# Shaping a nanobody against a carrier domain

The starting design was a 120-residue nanobody with no reliably modelled placement on its target, a carrier domain-containing protein from a Bacteroidota bacterium.

Target: MKAVDPVEFINHIRELLELEDSVEINLDSKHSDIEEWDSLVVLSFMAMVKEEYGVEIGGEDVRKATTLRHFYELISHKPLVNIEKK

Starting design: QVQLQESGGGLVQAGGSLRLSCAASGSLLRYYAFGWYRQAPGKEREFVAGINFLGSTLYADSVKGRFTISRDNDTVYLQMNSLKPEDTAVYYCAAGLHPYFSSERRFDYWGQGTQVTVSS

Modelled complex:
């Protein structure tokens, strides 16, 4: 299990979704309550996780998750992967 | 500017297979997400499959297990197996810059479409 900064993780989510500073989110927040996650948002989240944390998550992982804590825990326990460019 | 051109469409019997290709040209293509959408007559365009710039994939439930999106350099493929008459549609390739590189959260570039017809 690797150390992942929960504050940094939440900040990456805020940046991805372009949330206003007044919007409160934390690890117990449900991602579906924050914003609708269409296909490009999901693809972009998967890319952010891979680039920032070196972890591959799939569409099924996104579909099964209810809270941001679920993603945080998945990232903390998944093995690092190489980021391949074309 | 990104230009997209689809190919590989045609007529196929139910249960058969087709492989669609999307040739992309433009600059900085490696930073784009690509997707396949389809539209049947009288229906709204719907998402089929997508692949981000790091190779992660996403599928609509209706095609999961039957379709596979892949990417090789500047070409995006959609392998379609176990085709059904309800898969009949014009298939469009789309490209969008990831929000990491842009505040846009949509596919901005679209191909002309290729017809897929599945006969029963």
């Amino acid at each position: 299990m690797k150390a992942v900064d929960p504050v940094e993780f939440i900040n990456h989510i805020r940046e991805l979704l372009e949330l206003e500073d007044s919007v409160e989110i934390n690890l117990d927040s449900k991602h579906s309550d924050i914003e609708e996650w269409d296909s490009l948002v999901v693809l972009s989240f998967m890319a952010m996780v891979k680039e920032e944390y070196g972890v591959e998550i799939g569409g099924e992982d996104v579909r099964k998750a209810t809270t941001l804590r679920h993603f945080y825990e998945l990232i903390s326990h998944k093995p690092l992967v190489n980021i391949e460019k074309k | 500017q990104v230009q997209l051109q689809e190919s590989g469409g045609g007529l196929v019997q139910a249960g058969g297979s087709l492989r669609l290709s999307c040739a992309a040209s433009g600059s900085l293509l490696r930073y784009y997400a690509f997707g396949w959408y389809r539209q049947a007559p009288g229906k709204e365009r719907e998402f089929v499959a997508g692949i981000n710039f790091l190779g992660s994939t996403l599928y609509a439930d209706s095609v999961k297990g039957r379709f596979t999106i892949s990417r090789d350099n500047d070409t995006v493929y959609l392998q379609m197996n176990s085709l059904k008459p309800e898969d009949t549609a014009v298939y469009y390739c789309a490209a969008g810059l990831h929000p990491y590189f842009s505040s846009e959260r949509r596919f901005d570039y679209w191909g002309q479409g290729t017809q897929v017809t599945v006969s029963s």

All structures and binding outcomes here were computed, not measured. Numbering is sequential along each chain, not an antibody scheme, and residues are the binder's unless marked as the target's. Each design was compared with the parent, the best so far, and its substitutions were kept only if it improved on that parent.

## Design 1

Tyr31 to Leu in CDR1 accompanied Leu54 to Tyr in CDR2; neither original residue had assignable contacts. The design was predicted to bind better and became the parent. Tyr54 lay against target Ala47, Lys50 and Glu51, hydrogen-bonding to the glutamate, while Leu31 found no consistent partner. Tyrosine's ring and hydroxyl plausibly suited this partly polar helical patch, though neither substitution was tested alone.

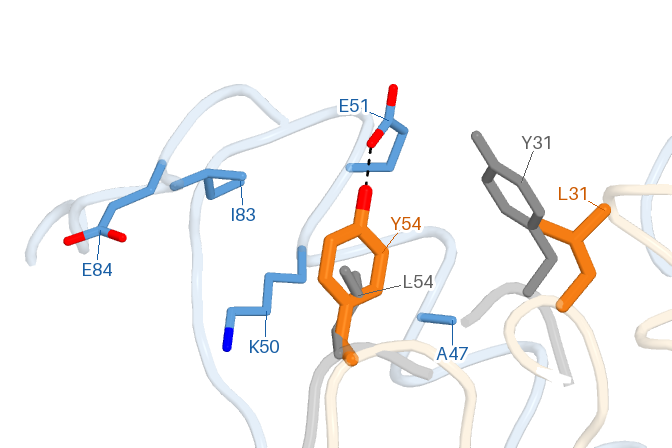
Leu54 to Tyr and Tyr31 to Leu with target Ala47, Lys50 and Glu51, showing old side chains in gray, new in orange and target residues in blue. Only one of the repeated predictions is pictured each time, with dashes for its possible hydrogen bonds; the text follows the consensus of the predictions, so the two can differ.

## Design 2

Tyr54 to Leu was combined with Pro99 to Leu and Arg105 to Lys in CDR3. Pro99 had touched target Ser44, while Arg105 had bonded to the target's Leu17 backbone and Glu35 carboxylate. The design underperformed in silico. Its placement became uncertain, possibly because leucine could not reproduce Tyr54's hydrogen bond.

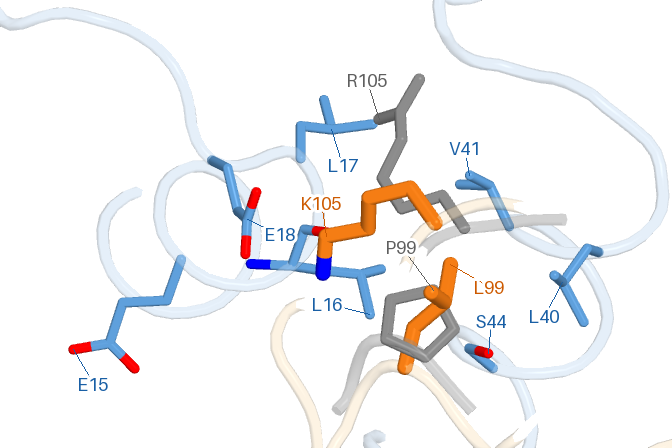
Arg105 to Lys and Pro99 to Leu, with target Leu17, Glu18 and Ser44.

## Design 3

Asn52 to Thr, Tyr54 to Lys and Tyr100 to Lys came next. Asn52 had hydrogen-bonded to target Leu43's backbone; Tyr100 had contacted target Met48 and Glu51 and bonded to Glu52. Predicted binding was far worse, with no dependable pose. Although target glutamates lay nearby, positive charge apparently could not replace the aromatic packing.

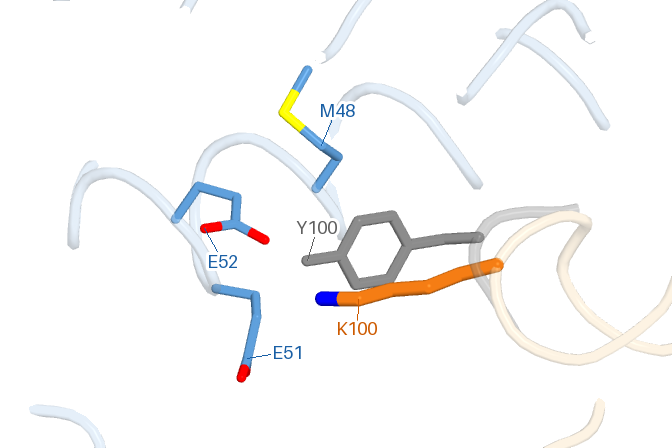
Tyr100 to Lys overlaid on the parent's pose, with target Met48, Glu51 and Glu52.

## Design 4

The substitutions were Ile51 to Val, Leu58 to Pro and Arg106 to Lys. Ile51 and Arg106 had only grazed the target, whereas Leu58 had rested on its Ser39, Val42 and Leu43. The design was far inferior by the score and lacked a settled placement. Proline may have both shortened that contact and distorted the strand.

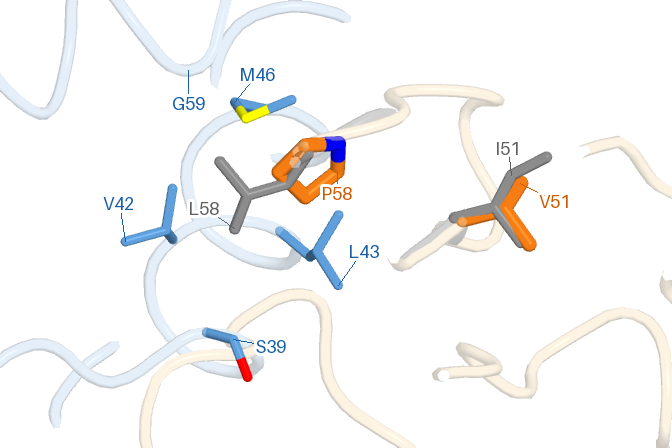
Leu58 to Pro and Ile51 to Val on the parent's pose, with target Ser39, Val42 and Leu43.

## Design 5

Tyr54 to Glu and Pro99 to Val altered the residues facing target Glu51 and Ser44, respectively. The design underperformed heavily in silico, and no reliable pose emerged. Losing the ring and placing an acid beside target Glu51 could both have contributed.

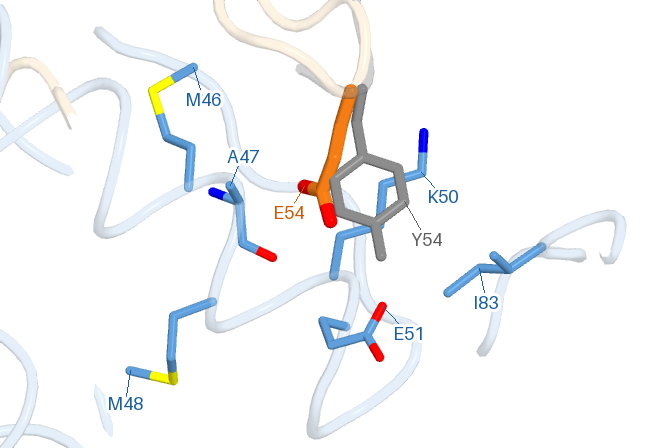
Tyr54 to Glu on the parent's pose, with target Ala47, Lys50 and Glu51.

## Design 6

Gly96 to Met changed a CDR3 residue that had no consistent target contact. This design was predicted to bind far better and became the parent. Met96 reached target Leu40 and Ser44, probably filling empty space with a flexible hydrophobic chain. The pose shifted, bringing Tyr32 against target Ser44, Ala47 and Met48, while Ser56 lost its hydrogen bond to target Glu56.

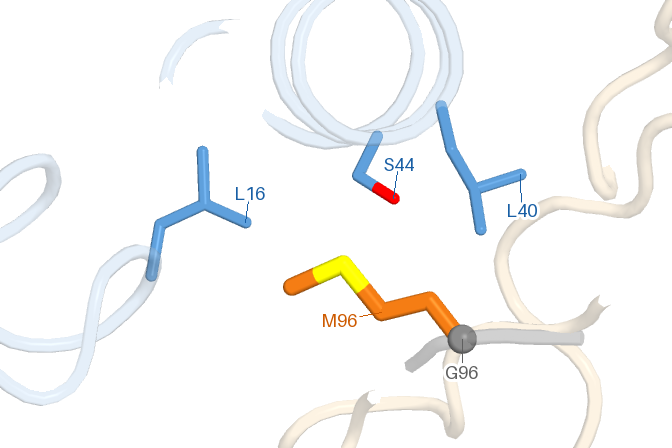
Gly96 to Met, with the earlier binder overlaid on the new pose, beside target Leu16, Leu40 and Ser44.

## Design 7

Gly35 to Asp was paired with Tyr54 to Ile. Gly35 had skimmed target Leu40, and Tyr54's contacts now also included target Ile83, Glu84 and Lys85. By the score the design was far inferior, without a trustworthy pose. Removing the tyrosine again and introducing charge near a leucine were both plausible causes.

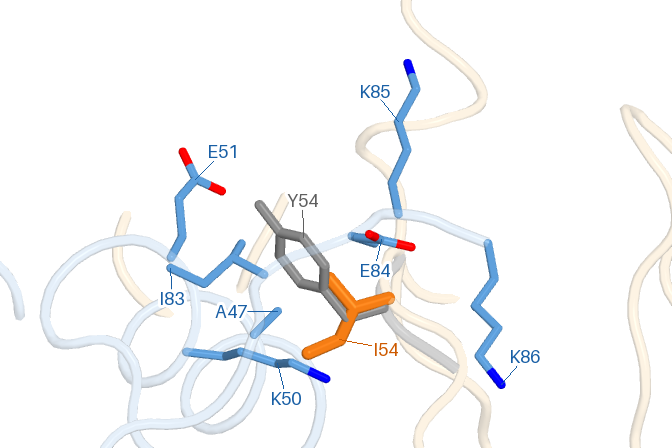
Tyr54 to Ile on the parent's pose, with target Ala47, Lys50, Glu51 and Ile83.

## Design 8

Leu58 to Phe enlarged a side chain lying on target Val42, Leu43, Met46 and Gly59. Predicted binding was worse. The ring gained target Ser39 and Arg63 but lost Met46, suggesting that leucine's shape mattered more than extra reach.

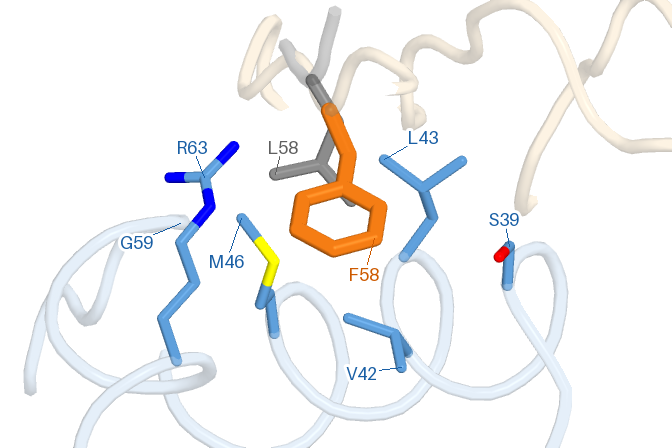
Leu58 to Phe, with target Ser39, Val42, Leu43, Met46 and Arg63.

## Design 9

Ala33 to Phe replaced a CDR1 methyl group nestled against target Leu40, Leu43 and Ser44. The design underperformed in silico. Phe33 added target Ala47, but Tyr32 and Asn52 lost packing, so the ring probably crowded its neighbours.

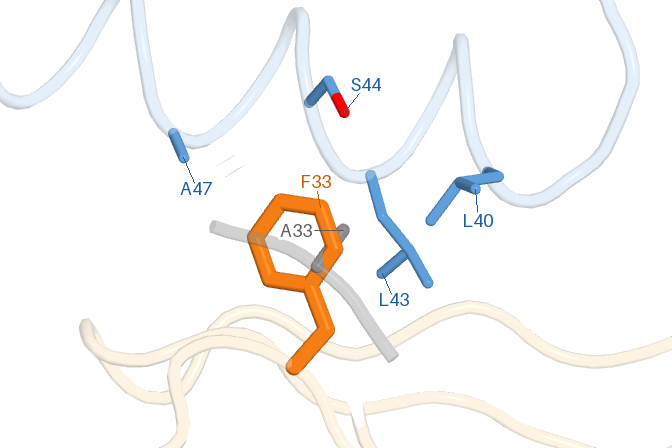
Ala33 to Phe, with target Leu40, Leu43, Ser44 and Ala47.

## Design 10

Ala33 to Val, at that same site, came with Ser56 to Leu and Ser102 to Gln. Ser56 had brushed target Leu43, Met46 and Glu56; Ser102 had no regular partner. The design was superior by the score and became the parent. Val33 kept alanine's contacts, Leu56 settled on target Met46 and Glu56, and Gln102 grazed target Glu18. Arg106 also gained a salt bridge to target Asp38. Modest added hydrophobic bulk may have helped, though credit could not be divided.

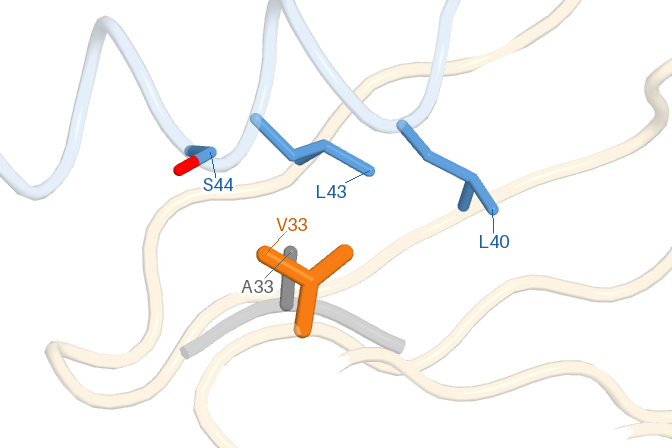
Ala33 to Val, with target Leu40, Leu43 and Ser44.

## Design 11

Ile51 to Val and Asn52 to Thr, both beside target Leu43, joined Arg106 to His. Arg106 had bonded to target Glu18, Glu36 and Asp38. The design was predicted to bind worse. Val51 changed little, Thr52 kept its packing but lost the backbone hydrogen bond, and His106 merely brushed target Leu40. The missing polar links likely outweighed new ones elsewhere.

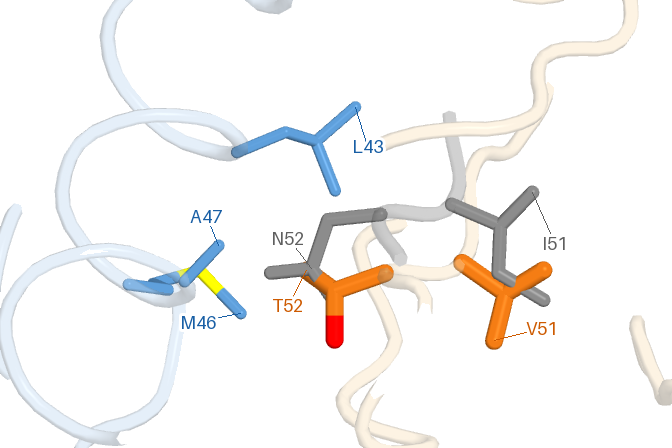
Asn52 to Thr and Ile51 to Val, with target Leu43, Met46 and Ala47.

## Design 12

Leu28 to Ser, Phe101 to Pro and Gln102 to Ile changed residues whose only contact was Gln102's light touch on target Glu18. The design outperformed the parent in silico and replaced it. No new residue contacted the target consistently, so direct contacts did not explain the gain. The loops may have resettled: Phe53 reached target Ala47 and His98 hydrogen-bonded to target Ser44, while Tyr32 lost contacts.

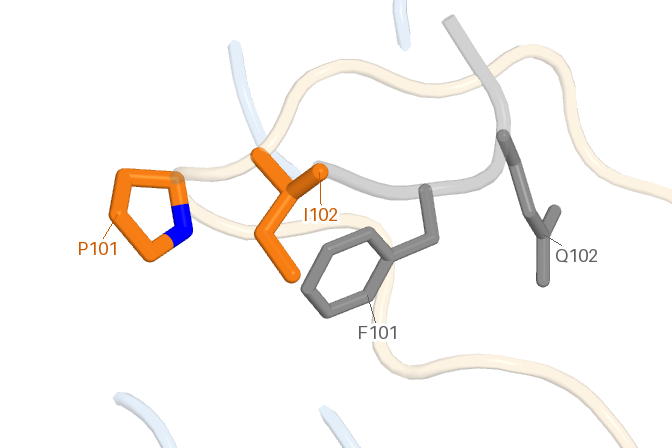
Gln102 to Ile and Phe101 to Pro, with the earlier binder overlaid on the new pose and no target residue near enough to draw.

## Design 13

Ala94 to Phe, Met96 to Trp and Pro99 to Trp added aromatic bulk. Ala94 had grazed target Leu40, Met96 had covered target Leu40 and Val41, and Pro99 had met target Leu16. Predicted binding was much worse. Phe94 and Trp96 both pressed on target Leu40, but Val33 and Tyr37 lost it, and Trp99 had no steady partner. Overcrowding was a likely explanation.

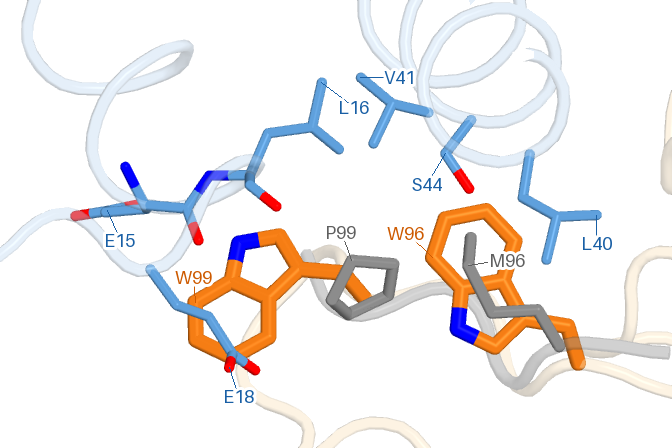
Met96 to Trp and Pro99 to Trp, with target Leu16, Leu40 and Val41.

## Design 14

Val33 to Leu, Arg106 to His and Asp108 to Thr followed. Val33 had contacted target Leu40 and Leu43, Arg106 had bonded to target Glu18 and Asp38, and Asp108 had skimmed target Leu40. The design was inferior by the score. Leu33 traded target Leu40 for Ser44, His106 bonded to target Glu18 but lost the salt bridge, and Thr108 stayed peripheral. Either loss could have mattered.

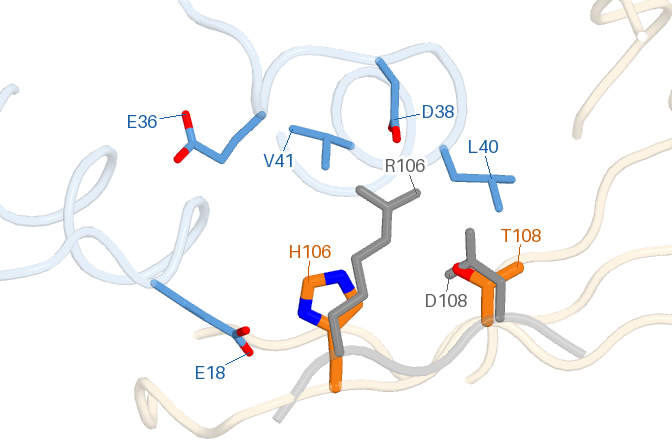
Arg106 to His and Asp108 to Thr, with target Glu18, Asp38 and Leu40.

## Design 15

Leu58 to Val, Tyr100 to His and Glu104 to Pro were combined. Leu58 had covered target Ser39, Val42 and Leu43, while Glu104 had grazed target Glu18. Tyr100 had lain against target Glu15, Leu16 and Met48, hydrogen-bonding to His12 and Glu52. The design underperformed badly in silico and had no reliable placement. Shorter side chains at 58 and 100 probably left both patches underfilled.

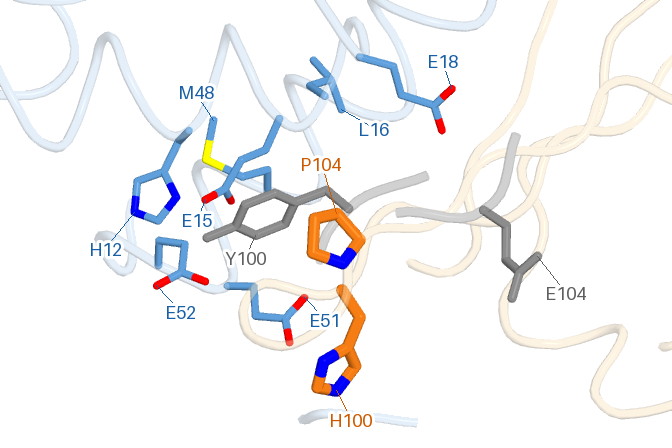
Tyr100 to His and Glu104 to Pro, with target His12, Leu16, Glu18, Met48 and Glu52.

## Design 16

Ser103 to His, Glu104 to Lys and Arg105 to Lys altered residues that each only brushed target Glu18. Predicted binding was about the same, so the parent stayed. His103 lost contact, Lys104 remained marginal, and Lys105's backbone hydrogen-bonded to target Glu18. This stretch seemed to tolerate change.

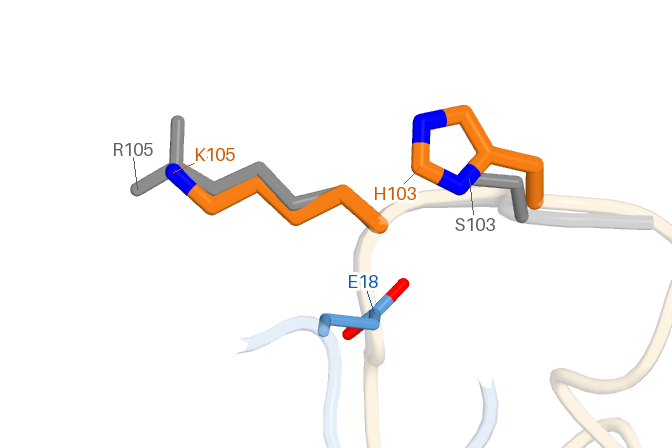
Ser103 to His and Arg105 to Lys, with target Glu18.

## What the predictions favored

Design 12, which also carried the substitutions of designs 1, 6 and 10, was the best overall. It had a confidently modelled interface and was predicted to bind far better than the start.

Final design: QVQLQESGGGLVQAGGSLRLSCAASGSSLRLYVFGWYRQAPGKEREFVAGINFYGLTLYADSVKGRFTISRDNDTVYLQMNSLKPEDTAVYYCAAMLHPYPISERRFDYWGQGTQVTVSS

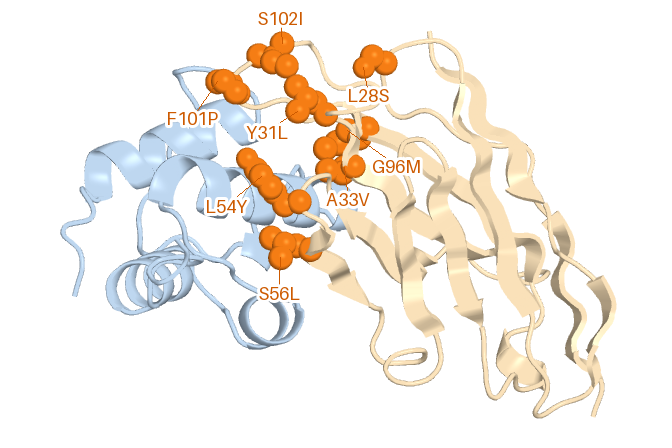
The final complex, with the target pale blue, the binder pale orange and side chains differing from the start as orange spheres.

The predictions favored moderately sized hydrophobic side chains over the target's Leu40 to Met46 surface: valine at 33, leucine at 56 and 58, and methionine at 96, the only gain isolated by a single substitution. Framework Tyr37 and Phe47 added packing there and on adjacent target Ser39.

Around that core, they favored tyrosines that both packed and hydrogen-bonded, at 54 near target Glu51 and at 100 near target His12 and Glu52. Asn52 reaching target Leu43's backbone and Arg106 pairing with target Asp38 also appeared worth keeping, although these positions only ever changed alongside others.

The predictions disfavored phenylalanine at 33 or 58, and combinations that crowded target Leu40 with large rings, replaced either tyrosine or shortened Leu58.